Design review of a minibinder against a Meloidogyne BRO1 domain-containing protein

A helical methionine, with phenylalanine, cysteine and leucine nearby, marks the hydrophobic site on this target, a BRO1 domain-containing protein from Meloidogyne. The starting 93-residue minibinder covers it with helices 1 and 2. Every structure and binding outcome here is computed, not measured.

Target sequence: MEGMPRAPMVAPDMRVPSQAFPEQLRPAIKEYIASHFHDNPNKYDSSLDELEHLRTVVSHCRADVEAICISKRYFAQLSMMKKRFPMEEHDPISIPFAWTDRGFDLMNIYEDVNFEMCCVMLNIGVAHALVAADESRLEMDISSLTFT

Starting design: MKAEKKSKKKSEFSKFLAQFSDRFVRIFVDYFKFLAKEYRSDPDSITDEDIVILKSMYKLIKALRKNDPDVADALDEFLDNNKEFFKKIFEEE

Here is the predicted structure of the unmutated complex.
């Protein structure tokens, strides 16, 4: 019985991160690089800066093509990072990721990079659906009205 | 001394992940179909980043499937039915 679609600033099904980026992540990653890989952790500052920048954009929960692209890049970088750094539940790099479900105003916090990736993936899916719905409406407005 | 709180917390985390397993599969399938359509029109339109993203989504869902075998079976069947495109994209020759 919904007569009008919601006018969303942020779609109701999107998850909102509680912070732009976990402050613990950079020092934990750099310490692991030094102690485990025996490499200069400062060589990776540029990559960490990019990761933090991408997440900042993700944290705005936008549903446009540019934001989707950036969210996908962030998701892929997390996936590659997960391969080299033990960031899963009970792993040595224990980073808490906190996200809120806007529909229920319920916050979840888990120390598992898979949780971060799941939340980002859910938001990518919501954003894709919103963009697709807008495109379908434009096409319907142009073509279908001439035949009705 | 028993870790009772740990046991209850783990159960709710598993329920949280299982709650979204169907959504993750649907998101992957929708993105896969989108890229397959783009590939059919222009094979050069698929970027290396698109491939990494598809692989990352697939690997994440596979990690989750040990908590939801029905979803894992559905994903495997979908990939088997779409083996030609999946092989070209995921195996990277």

Design 1. The S56K+L60P variant may well bind less tightly than the start, by prediction. On helix 2, binder Ser56 hydrogen-bonds to target Ser79, whereas Lys56 loses that bond and approaches the like-charged target Lys82. Pro60 gives up the leucine's contacts with target Phe75, Asn114, Met117 and Cys118, and the binder shifts. Charge repulsion and a proline-distorted helix are both plausible causes.

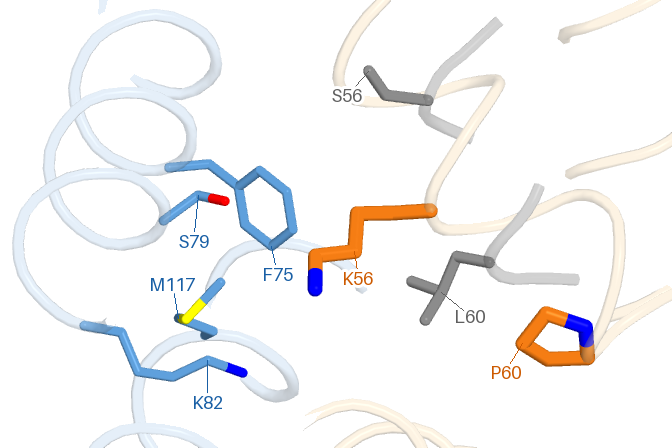
S56K+L60P near target Phe75, Ser79, Lys82 and Met117, with the old binder overlaid on the new pose, old side chains gray, new ones orange and target residues blue. Each close-up shows one of several predicted models, with close polar atoms joined by dashes; the text goes by what most predictions agree on, which may be fewer bonds.

Design 2. For I27F+I61N, binding is expected to fall. Binder Ile27, on helix 1, rests against target Met121, Leu122 and Gly125, but in a shifted pose Phe27 meets Asp13 and Val126 instead. Polar Asn61, on helix 2, also loses target Met121. Poorer coverage of the methionine may explain the decline.

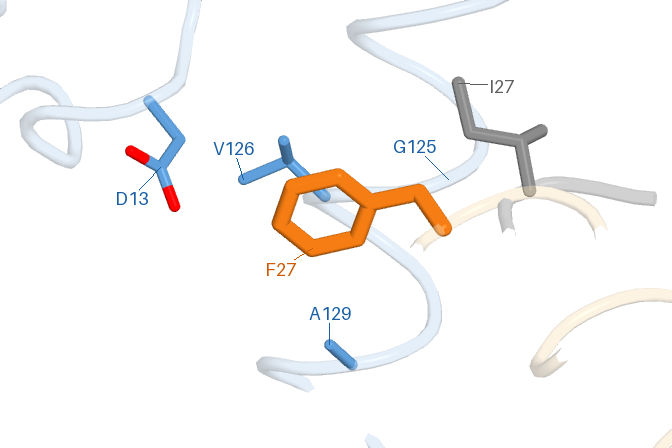
I27F near target Asp13, Gly125 and Val126, with the old binder overlaid on the new pose.

Design 3. Predicted affinity for F20Y+E49R goes down sharply. Beforehand, binder Phe20 touches target Arg15 and Leu122, and binder Glu49 lies against target Arg73. The variant cannot be placed reliably. Putting an arginine beside Arg73 may cause repulsion, though the pair does not isolate that effect.

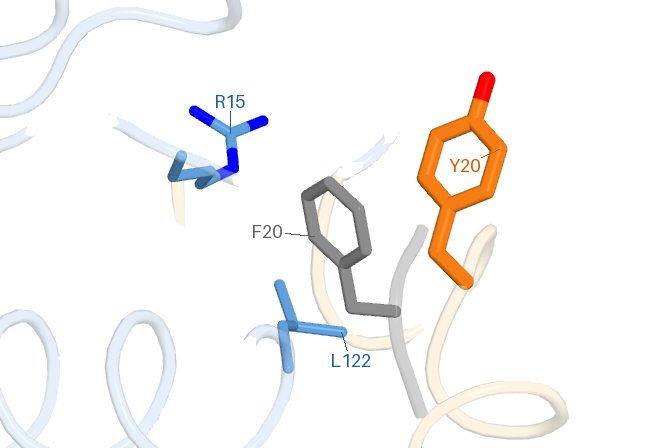
F20Y overlaid on the earlier pose, beside target Arg15 and Leu122.

Design 4. When D22G+I53L is introduced, predicted binding improves. On helix 2, binder Ile53 touches only target Lys72, while Leu53 also reaches Phe75, Met121 and Ile124 as the pose shifts. Leucine branches farther from the backbone, which may suit this hydrophobic patch. Binder position 22 makes no lasting contact either way, but could act indirectly. Both substitutions carry forward.

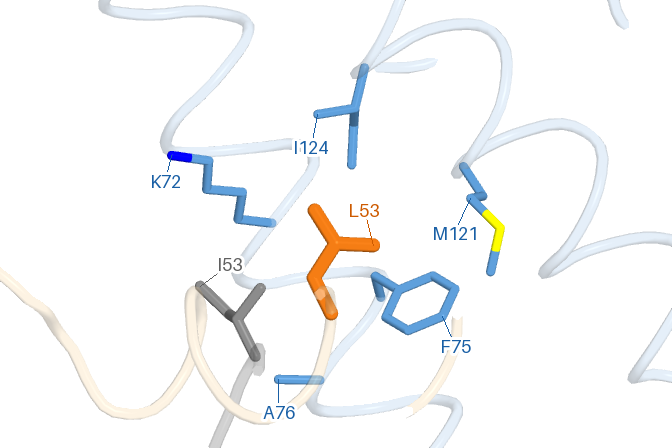
I53L among target Lys72, Phe75, Ala76, Met121 and Ile124.

Design 5. Bearing F13A+D50F, the binder is predicted to bind far less strongly. In the best design so far, Phe13 on helix 1 nestles against target Tyr110, Asn114 and Phe115, and Asp50 on helix 2 forms a salt bridge with target Lys72. The variant has no dependable pose, perhaps because it removes both hydrophobic bulk and a complementary charge.

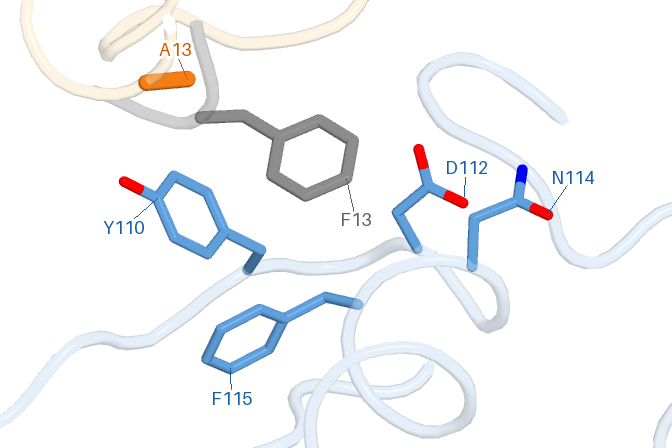
F13A overlaid on the earlier pose, near target Tyr110, Asp112, Asn114 and Phe115.

Design 6. As modelled, D50V+L53F may well bind far less tightly than the best design so far. Binder Val50 cannot form the salt bridge to target Lys72, and Phe53 brings a rigid ring where leucine meets target Phe75, Met121 and Ile124. Either could hurt, but the placement is too uncertain to show new contacts.

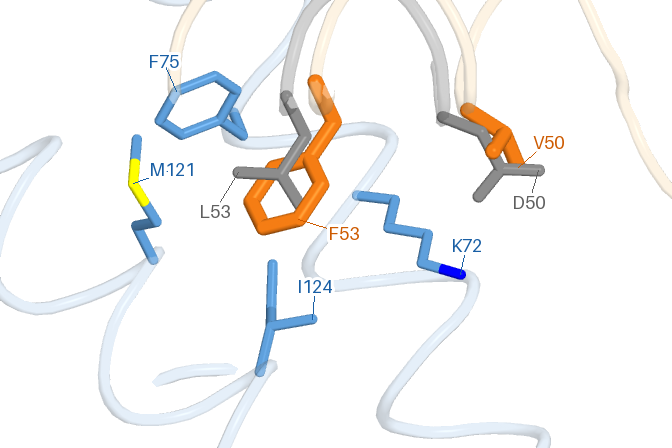
D50V+L53F with target Lys72, Phe75, Met121 and Ile124.

Design 7. For V52W+M57Y, binding is expected to fall steeply. On helix 2, Trp52 keeps target Phe75 but trades Ala76 for Lys72. Binder Tyr57 retains contact with target Met121 and adds hydrogen bonds to the backbone of Met121 and Gly125. However, the binder moves, separating its Ile27 from target Met121 and its Glu12 from target Tyr110. The larger rings may disturb how both helices sit.

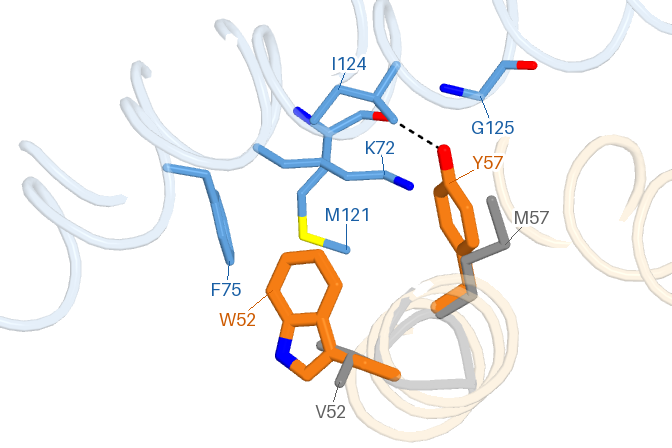
V52W+M57Y near target Lys72, Phe75, Met121 and Gly125, with the old binder overlaid on the new pose.

Design 8. Predicted affinity for Q19E+L53F drops greatly. Binder position 19 has no persistent contact before or after. Binder Phe53 keeps target Lys72, Phe75 and Ile124 but loses Met121, and in the altered pose binder Val52 leaves target Phe75. Together with design 6, this suggests that phenylalanine fits position 53 poorly, although it is never tested alone.

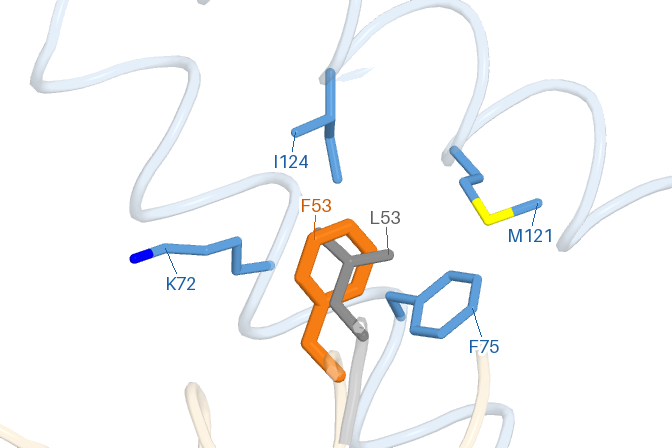
L53F with target Lys72, Phe75, Met121 and Ile124.

Design 9. When R23H+S56L enters the best design so far, modelled binding is greatly weakened. Binder Arg23, on helix 1, engages target Asp13 through a salt bridge and a hydrogen bond to its backbone, which a shorter, mostly neutral histidine is unlikely to reproduce. Leucine may also crowd the spot where binder Ser56 meets target Phe75. No reliable pose is available to check either idea.

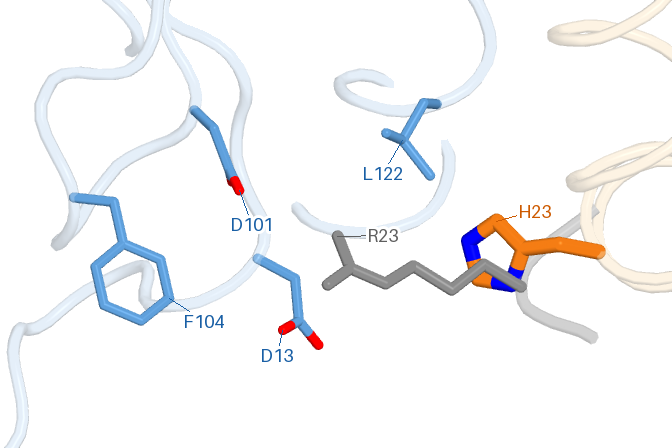
R23H with target Asp13, Asp101, Phe104 and Leu122.

Design 10. Bearing K9H+I27M, the binder is expected to bind less strongly. Its loop residue Lys9 forms a salt bridge with target Glu111, whereas His9 only grazes target Glu89, and binder Lys10 loses its hold on that residue. Binder Met27 retains the isoleucine's contacts with target Met121, Leu122 and Gly125. The lost loop interactions may be responsible, though methionine's flexibility could also cost something.

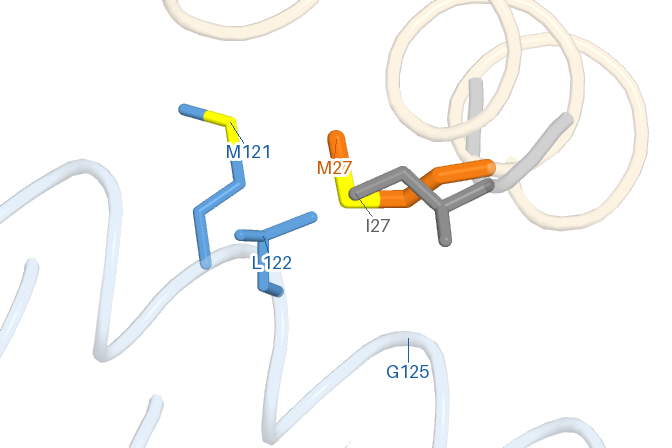
I27M beside target Met121, Leu122 and Gly125.

Design 11. By prediction, F13L+L60E may well bind about as tightly as the best design so far. Binder Leu13 loses a backbone hydrogen bond to target Tyr110 but still touches Tyr110, Asn114 and Phe115, and adds Asp112. Binder Glu60 keeps target Met121 and adds Cys118. Largely preserved packing may explain the tie. Neither substitution carries forward.

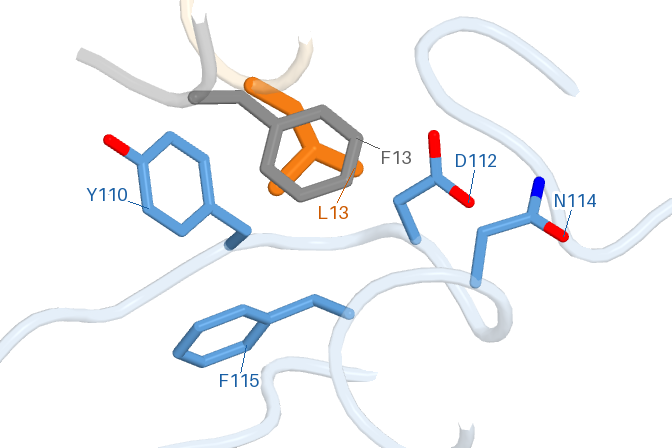
F13L among target Tyr110, Asp112, Asn114 and Phe115.

Design 12. For R23Y+S56K, binding is expected to fall a long way. Binder Tyr23 exchanges the salt bridge to target Asp13 for contacts with Pro12, Leu122 and Val126. Binder Lys56 keeps target Phe75 and adds Met117, but again approaches Lys82. Poorer charge pairing may contribute, as may lost contacts from binder Phe24 to target Cys118 and binder Ile27 to target Met121.

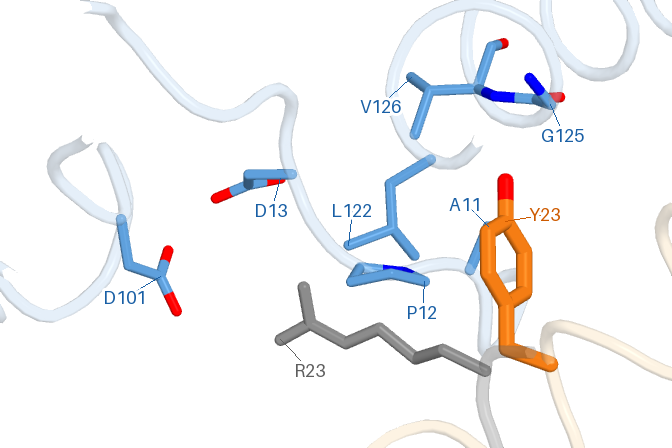
R23Y near target Pro12, Asp13, Leu122 and Val126.

Design 13. Predicted affinity for F20Y+V52I goes up. Binder Phe20 only brushes target Arg15 and Asp101, while Tyr20 hydrogen-bonds to both and lies against Leu122 in an adjusted pose. Its hydroxyl seems suited to this polar edge, which casts suspicion on E49R in design 3, although the backgrounds differ. Binder Ile52 keeps the valine's contacts with target Phe75 and Ala76 and may fill the space better. Both substitutions carry forward, their contributions unseparated.

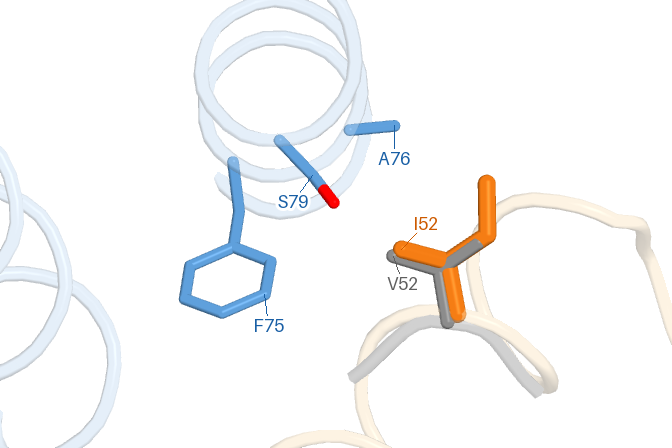
V52I beside target Phe75, Ala76 and Ser79.

Design 14. When E12A+F24Y is introduced, computed binding weakens. On helix 1, Ala12 keeps target Tyr110 and adds Asp112. Binder Phe24 touches target Cys118, Met121 and Leu122, but Tyr24 retains only Leu122 as the binder shifts. Here an added hydroxyl may be costly to bury, since its surroundings are largely nonpolar.

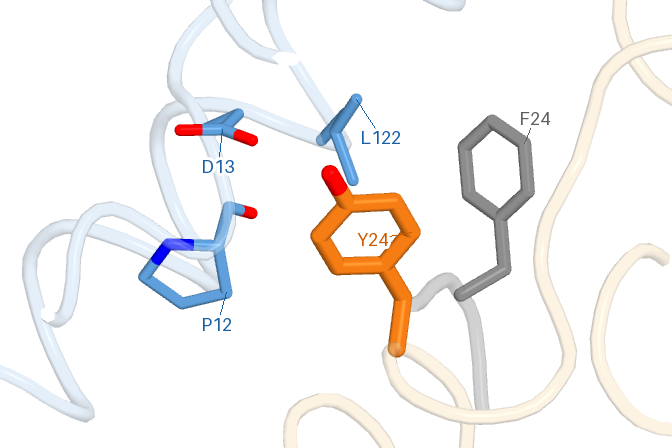
F24Y near target Pro12, Asp13 and Leu122, with the old binder overlaid on the new pose.

Design 15. Bearing I51V+A74E, the binder is predicted to bind more strongly. Neither position 51 on helix 2 nor position 74 on helix 3 consistently touches the target, before or after, so the contacts do not explain the gain. Both substitutions are kept.

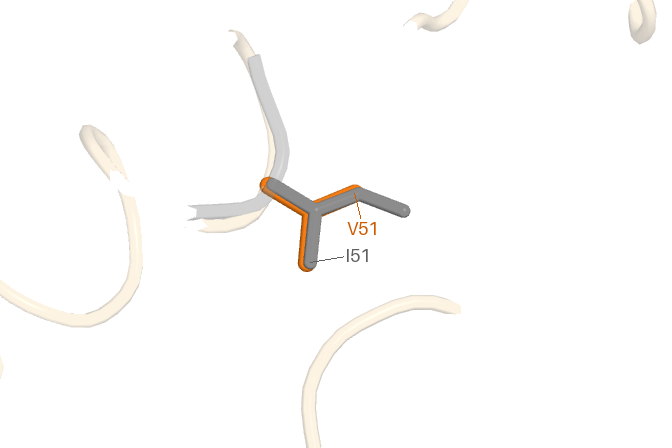
I51V, with no target residue near enough to draw.

Design 15 is the best overall, combining F20Y+D22G+I51V+V52I+I53L+A74E. It is predicted to bind far better than the start, with a confidently modelled interface.

Final design: MKAEKKSKKKSEFSKFLAQYSGRFVRIFVDYFKFLAKEYRSDPDSITDEDVILLKSMYKLIKALRKNDPDVADELDEFLDNNKEFFKKIFEEE

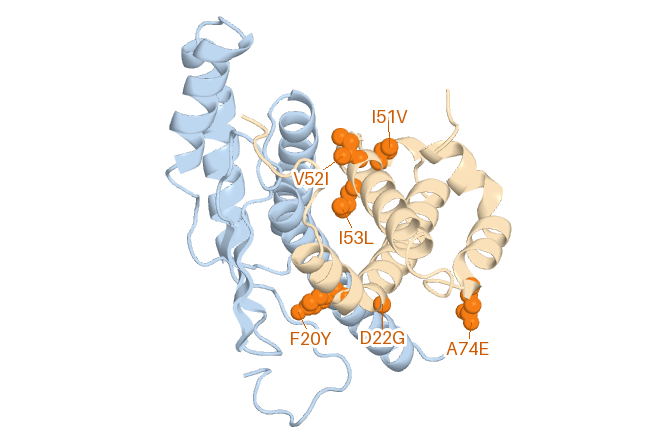
The whole final complex, with the target pale blue, the binder pale orange and side chains that differ from the start as orange spheres.

The predictions favor a closely fitted hydrophobic center. Binder Phe24 and Ile27 cover target Met121 and Leu122, with binder Met57 and Leu60 also meeting the methionine. Around target Phe75, they favor medium aliphatic side chains at binder positions 52 and 53 and a small serine at 56. Binder Phe13 and Phe16 cover target Phe115, though leucine appears acceptable at 13, as does glutamate at 60.

At the edges, the predictions favor polar partners: binder Tyr20 for target Arg15 and Asp101, and acidic residues at binder positions 49 and 50 for target Lys72 and Arg73. Binder Arg23 seems worth retaining, although it is not among the final contacts. Because all substitutions come in pairs, the cautions are inferences: avoid large rings at binder positions 27, 52, 53 and 57, positive charge at 49 or 56, a hydroxyl on the ring at 24, alanine at 13 and proline within helix 2.